The target is a NUDIX hydrolase from Burkholderiales.

Target sequence: MPDATRLSCGVILLNERDQLLLAHATGSRWWDLPKGLAEPGESPFDAARRELREETGITLDEHGWADLGRHRYRPRKDLHLFTRRVHTRDVCLQDCVCTTSFRHPRSGRMLPEVDAFCWYDPADVPHRCAKAMTALLQDNGLLARALAASGASVAP

Starting binder: RDPYAAEIEDQFDAEFISVERLGDSNLYLYKAKPLDVTNPSEIGKYLYVVIDVELDDIKGIFLEDE

The two are predicted to dock like this:
């Protein structure tokens, strides 16, 4: 086996209504967490925040995050997740934009990797996300852990 | 067996059909047929996944008619 497990880093961003931010993969039916490969020398936390910024345009500082740890996400791929709560008045989805792109193999056009953004209820995850992400968030309980870690949720 | 083909079949509940290298690049285009016949967005469509095999990273994913 040549190389070891690859690491992606990503974000469960929660709002005041206990919804999570998902981003729509251009051209597909699937929604996903903002995430991507860590760069050499980059901490998982810095990678997660960079991927959030690159895929959604959302820039958040280092305060208010909880580390959910590193988990096996797919064969030879791990995902390290961080979670933070925001208020929807401070994060306007209409201003979100993805700055990463891929080339469509047929037309040659450059398309954004993500073309839509939405707050979804936890119950929506198995209907919107692919199998591996659903297993991680629901079956392995990471979304419940994210909600609990930000337990100072909406109250006052 | 191609590990990306197996991964695509598992992740997206689809049956691998073919793979094609895109030019002289590290990008490969995987084609698969979704198996969930009850999903309206997938009926009559093929799943395409663009993978960078050097980065071990999915660069694009989309559903299209042939």
């Amino acid at each position: 086996m040549p190389d070891a497990t690859r690491l992606s880093c990503g974000v469960i961003l929660l709002n005041e209504r206990d919804q999570l931010l998902l981003a729509h993969a251009t051209g597909s039916r699937w929604w996903d967490l903002p995430k991507g490969l860590a760069e050499p020398g980059e901490s998982p936390f810095d990678a997660a925040r960079r991927e959030l910024r690159e895929e959604t345009g959302i820039t958040l500082d280092e305060h208010g995050w909880a580390d959910l740890g590193r988990h096996r996400y797919r064969p030879r791929k791990d995902l390290h997740l961080f979670t933070r709560r925001v208020h929807t008045r401070d994060v306007c989805l209409q201003d979100c934009v993805c700055t990463t792109s891929f080339r469509h193999p047929r037309s040659g056009r450059m398309l954004p990797e993500v073309d839509a953004f939405c707050w979804y209820d936890p119950a929506d995850v198995p209907h919107r996300c692919a199998k591996a992400m659903t297993a991680l968030l629901q079956d392995n309980g990471l979304l419940a852990r994210a909600l609990a870690a930000s337990g100072a949720s909406v109250a006052p | 067996r191609d590990p990306y083909a197996a991964e695509i079949e598992d992740q997206f509940d689809a049956e691998f059909i073919s793979v094609e290298r895109l030019g002289d690049s590290n990008l490969y285009l995987y084609k698969a047929k979704p198996l969930d016949v009850t999903n309206p967005s997938e009926i009559g469509k093929y799943l395409y996944v663009v993978i960078d095999v050097e980065l071990d990273d999915i660069k694009g994913i989309f559903l299209e008619d042939e």

Every structure and binding outcome here is a computed prediction, with no measurement behind it.

Is the binder predicted to bind better with p.Glu64Gln and p.Glu66Tyr? In the parent (the best design so far, here the starting binder), Glu64 on strand 4 hydrogen-bonds to the target's His104, while Glu66 at the tail grazes its Arg106.

Prediction: No, far worse. The mutant cannot be placed reliably on the target. Removing two negative charges near an arginine may be responsible, though the edits cannot be separated.

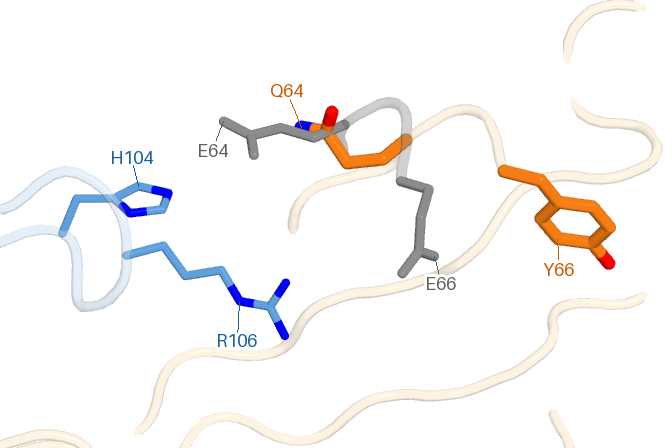
The binder's p.Glu64Gln and p.Glu66Tyr near His104 and Arg106, with old side chains gray, new ones orange and target residues blue. Here and below, any dashes link polar atoms that lie close in one sampled model; a bond that most other predictions lack is treated as absent in the text.

Is p.Gln11Glu positive, negative or null for predicted affinity? Gln11, on the binder's first helix, rests against the target's Ala132 and hydrogen-bonds to its backbone.

Prediction: Strongly positive, most likely. Glu11 keeps those contacts, adds packing against the target's Ala130 and Lys131, and forms a salt bridge with its Arg74. Glutamate offers the same reach plus a negative charge, which probably suits this basic patch. The mutant becomes the parent.

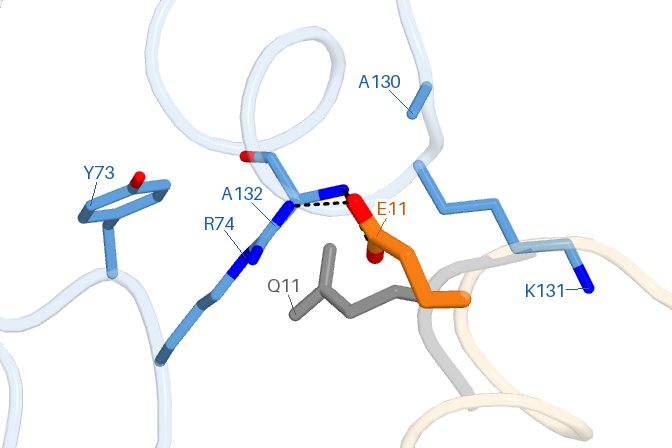
p.Gln11Glu with the target's Tyr73, Arg74, Ala130, Lys131 and Ala132.

Are p.Glu11Asp and p.Leu22Phe expected to make the binder less sticky? Glu11 holds the target's Arg74 and Ala130 to Ala132, and Leu22, in a loop, lies against its Pro105.

Prediction: Yes, far less sticky. No dependable binding arrangement emerges. A shorter acid might reach poorly, or an aromatic ring might fit awkwardly beside the proline. The parent stays.

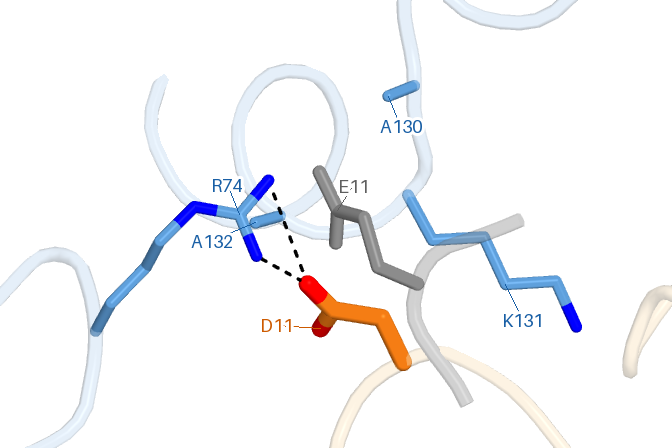
p.Glu11Asp with the target's Arg74, Ala130, Lys131 and Ala132.

Does modelled binding improve with p.Asp13Gly and p.Ile61Pro? The binder's loop residue Asp13 only brushes the target's Lys131, while Ile61 on strand 4 packs against its Ser28 and Trp30.

Prediction: No, it gets worse. Gly13 makes no lasting contact. Pro61 still meets Trp30 and forms a backbone hydrogen bond to Ser28, but the binder's Leu22 leaves the target's Pro105. Proline may distort the strand, or glycine may loosen the loop.

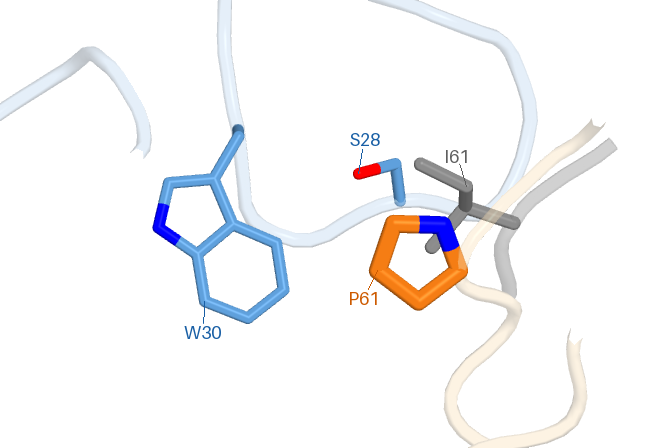
p.Ile61Pro with the target's Ser28 and Trp30.

How does p.Glu11Asp with p.Ile61Pro rate for computed affinity? In the parent, Glu11 links the target's Arg74 to the stretch around Ala132, and Ile61 covers its Ser28 and Trp30.

Prediction: Strongly negative, most likely. Asp11 retains the salt bridge and bonds to the target's backbone, but its packing disappears. Pro61 touches only Trp30. Both mutants with Asp11 fare very badly, suggesting that length matters alongside charge, although each carries a second edit.

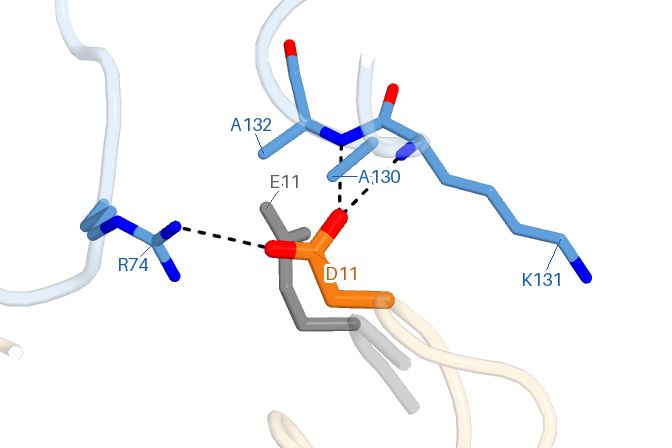
p.Glu11Asp beside the target's Arg74 and Ala130 to Ala132.

Is the binder predicted to be less sticky with p.Lys59Ile and p.Glu64Leu? Both sit on strand 4, where Lys59 skims the target's Phe102 and Glu64 hydrogen-bonds to its His104.

Prediction: Yes, much less sticky. Ile59 makes no more of Phe102, and Leu64 hardly reaches His104 or Arg106. Leucine's side chain cannot hydrogen-bond, and this second setback involving Glu64 hints that an acid belongs there.

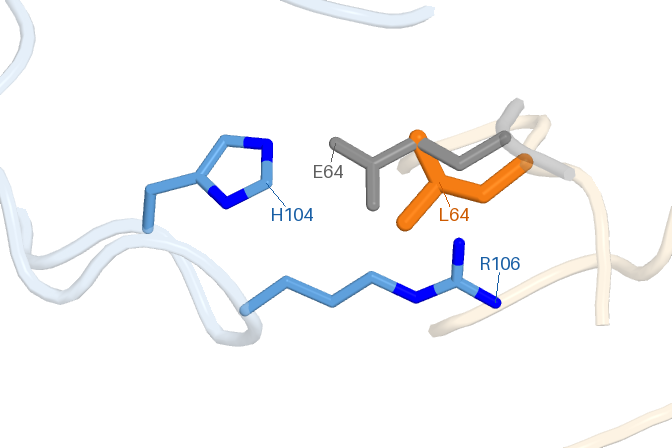
p.Glu64Leu with the target's His104 and Arg106.

Is the binder expected to bind better with p.Glu54Lys and p.Gly60Gln? Glu54, in a loop, hydrogen-bonds through its backbone to the target's Arg6. Gly60, on strand 4, scarcely touches the target's Phe102.

Prediction: Yes, better. Lys54 keeps the backbone bond, and Gln60 now packs against Phe102. A side chain that fills space and suits a strand better than glycine could explain the gain, but neither edit is tested alone. Both pass into the new parent.

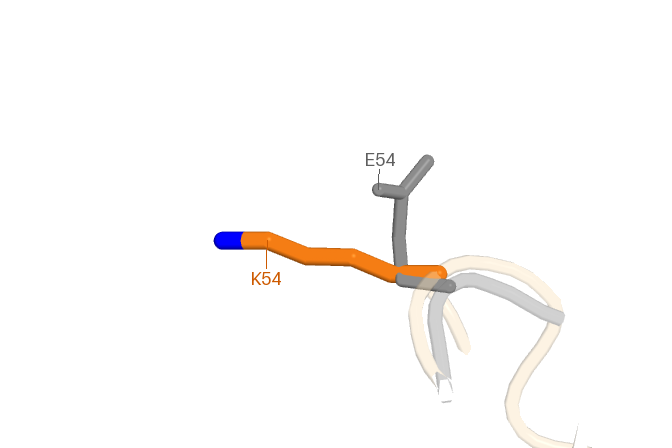
p.Glu54Lys, with no target residue close enough to be drawn.

Is p.Ala32Phe positive, negative or null for modelled affinity? Ala32, on the binder's strand 2, has no consistent contact with the target.

Prediction: Null, most likely. Phe32 finds no partner either, and contacts elsewhere merely shuffle. The ring presumably lies outside the interface, and the parent keeps its alanine.

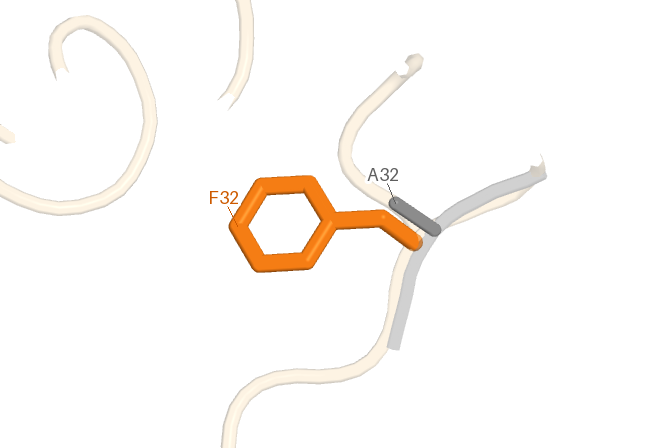
p.Ala32Phe, with no target residue near enough to show.

Are p.Glu11Arg and p.Gln60Met predicted to make the binder less sticky? Glu11 pairs with the target's Arg74 and bonds to the backbone of its Lys131 and Ala132, while Gln60 leans on its Phe102.

Prediction: Yes, far less sticky. The modelled complex becomes uncertain. Placing a positive charge beside Arg74 and Lys131 is the likeliest cause, though the methionine may contribute.

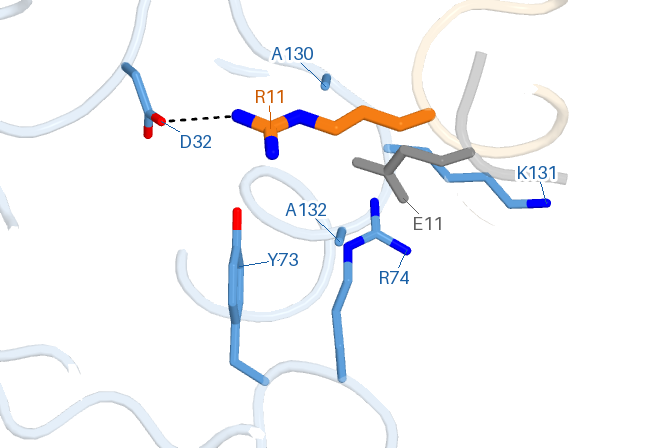
p.Glu11Arg among the target's Asp32, Tyr73, Arg74 and Ala130 to Ala132.

Is computed binding better with p.Val19Glu and p.Ile61Thr? Val19, on strand 1, makes no regular contact with the target, whereas Ile61 sits against its Ser28 and Trp30.

Prediction: No, far worse. The binder finds no convincing position. Threonine brings a polar group to a hydrophobic contact, and a charge at position 19 could disturb the binder's own fold. Either might be responsible.

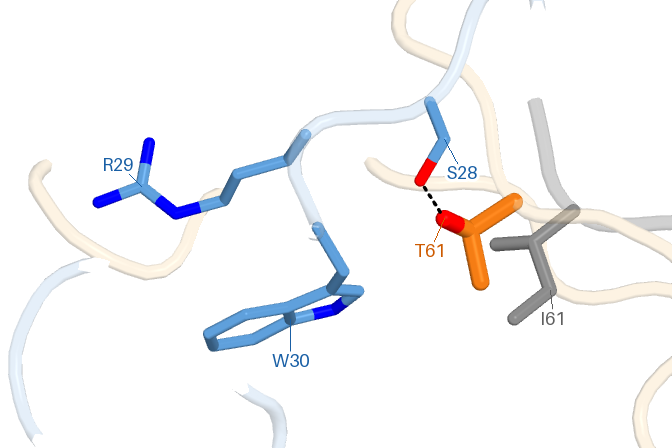
p.Ile61Thr with the target's Ser28, Arg29 and Trp30.

How do p.Phe12Trp and p.Asp56Trp rate for predicted affinity? Phe12, on the first helix, packs against the target's Trp30, and Asp56, on strand 4, forms a salt bridge with its Arg76.

Prediction: Negative, most likely. Trp12 spreads onto the target's Arg74 and Ala130, and Trp56 lies against its Pro2 and Arg76. The extra packing apparently fails to make up for the lost salt bridge or the added bulk.

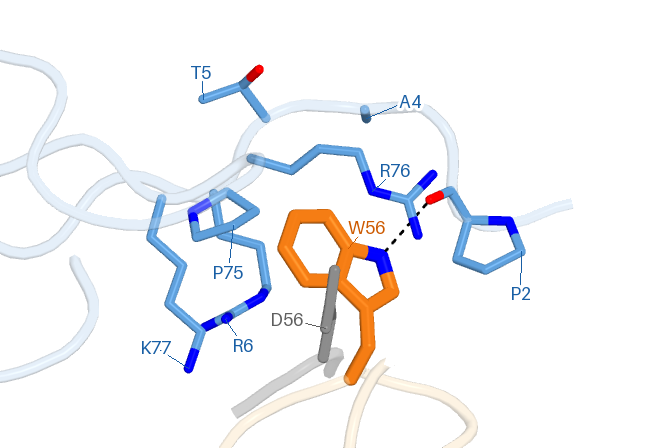
p.Asp56Trp with nearby target residues, including Pro2, Arg6, Arg76 and Lys77.

Is the binder expected to become less sticky with p.Ile61Val and p.Glu66Asp? Ile61 contacts the target's Ser28 and Trp30, and the backbone of Glu66 now hydrogen-bonds to its Arg106.

Prediction: No, it becomes stickier. Val61 keeps Trp30 while giving up Ser28, Asp66 keeps the backbone bond, and the binder's Phe62 regains contact with the target's Gly27. Valine, unlike proline or threonine, is both nonpolar and well suited to a strand, but the contacts do not clearly explain the gain. Both edits carry forward.

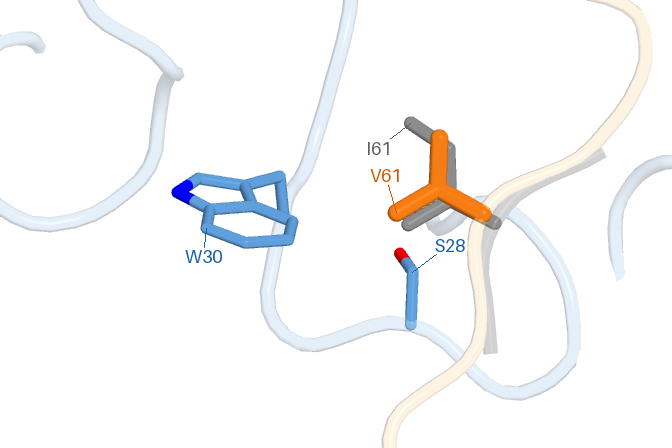
p.Ile61Val with the target's Ser28 and Trp30.

Is the binder predicted to bind better with p.Leu22Arg and p.Tyr48Gln? Leu22 packs against the target's Pro105, and Tyr48, on strand 3, against its Arg106.

Prediction: No, far worse. Arg22 trades packing for a hydrogen bond to the backbone of Pro105, while Gln48 still touches Arg106. The binder's Leu29 also leaves Pro105, and its Glu42 and Glu64 lose salt bridges to the target's Arg29 and Arg106. Making this hydrophobic patch polar probably unsettles its surroundings.

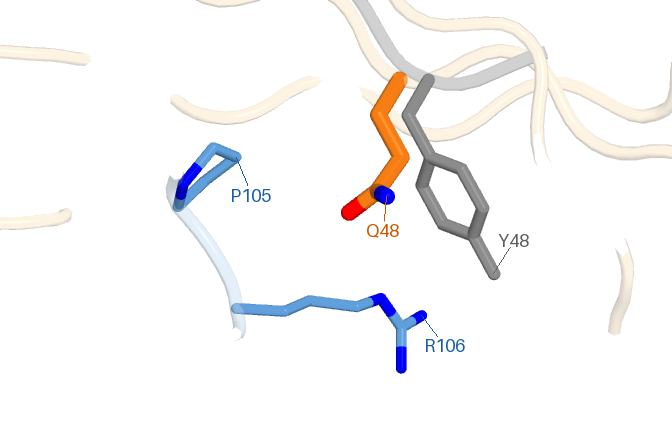
p.Tyr48Gln with the target's Pro105 and Arg106.

Is p.Leu22Trp positive, negative or null for computed affinity? The parent's Leu22 touches the target at Pro105.

Prediction: Negative, most likely. Trp22 covers more of the target, from Arg103 through Pro105, so the contacts alone do not explain the decline. With phenylalanine and arginine also appearing in poorer mutants, the site seems to prefer leucine's compact, nonpolar shape.

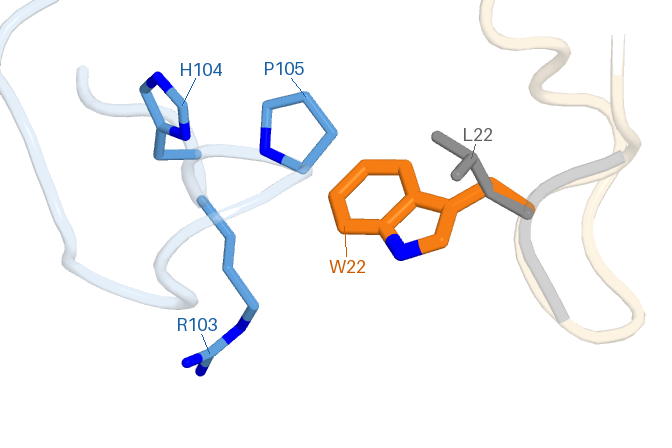
p.Leu22Trp with the target's Arg103, His104 and Pro105.

Is the binder expected to be less sticky with p.Asp56Glu? Asp56 forms a salt bridge with the target's Arg76.

Prediction: No, about equally sticky. Glu56 makes the same bridge, suggesting that charge matters more than length here. The parent retains Asp56.

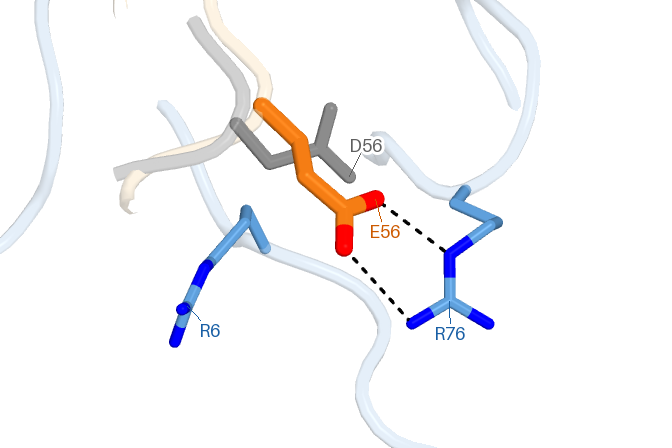
p.Asp56Glu with the target's Arg6 and Arg76.

Does predicted binding improve with p.Tyr48Glu and p.Phe62Thr? Tyr48 rests on the target's Arg106, while Phe62, on strand 4, contacts its Gly27, Phe102, His104 and Pro105.

Prediction: No, it gets worse. Glu48 gains a salt bridge with Arg106, but Thr62 no longer reaches His104 or Pro105, and the binder's Asp65 and Asp66 lose their backbone bonds to Arg106. The new charge pair probably cannot replace the aromatic packing.

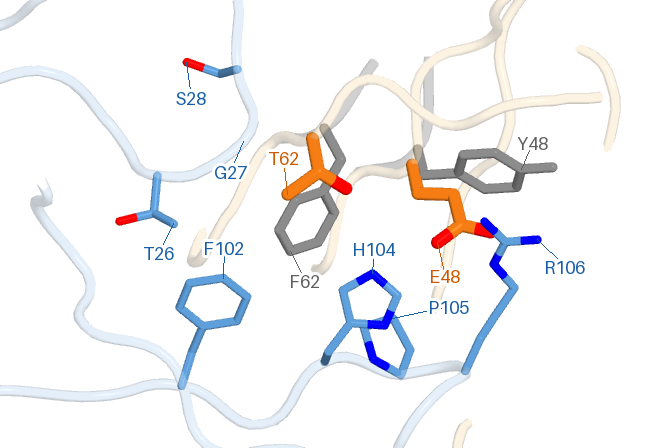
p.Phe62Thr and p.Tyr48Glu with target residues including Gly27, Phe102, His104, Pro105 and Arg106.

The best design overall carries p.Gln11Glu, p.Glu54Lys, p.Gly60Gln, p.Ile61Val and p.Glu66Asp. It is predicted to bind far better than the starting binder, with a confidently modelled interface.

Final binder: RDPYAAEIEDEFDAEFISVERLGDSNLYLYKAKPLDVTNPSEIGKYLYVVIDVKLDDIKQVFLEDD

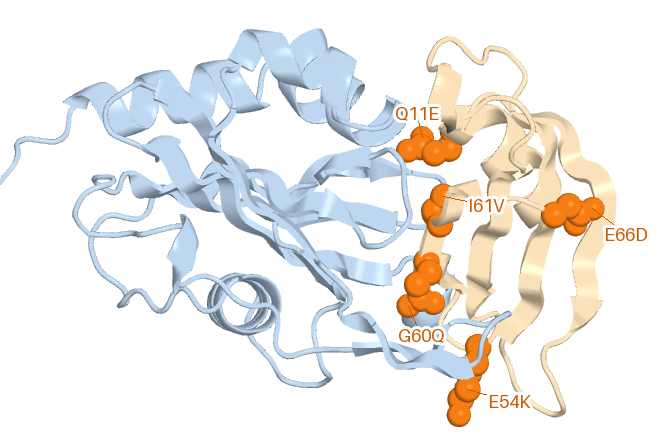
The whole final complex, with the target pale blue, the binder pale orange and side chains that differ from the start as orange spheres.

The predictions favor acids facing this target's basic surface. The clearest case is the binder's Glu11 against the target's Ala130 to Ala132, although in the final model it is the binder's Glu7 that forms the salt bridge with Arg74. Binder position 56 accepts either acid opposite Arg76, and Glu64 serves His104 and Arg106.

They also favor well-fitted hydrophobic side chains. The binder's Phe12, Leu47 and Val61 meet the target's Trp30, while its Leu22, Leu29, Val50 and Phe62 gather around Pro105. Tyr48 lies against the target's Arg106 and Gln60 against its Phe102, and the binder's Leu63 pairs backbone to backbone with the target's Gly27.

The predictions argue against tryptophan at binder position 22. Less certainly, because these edits come in pairs, they discourage a short or positive side chain at 11, proline or threonine at 61, removing the acid at 56 or 64, and losing the aromatic rings at 48 and 62.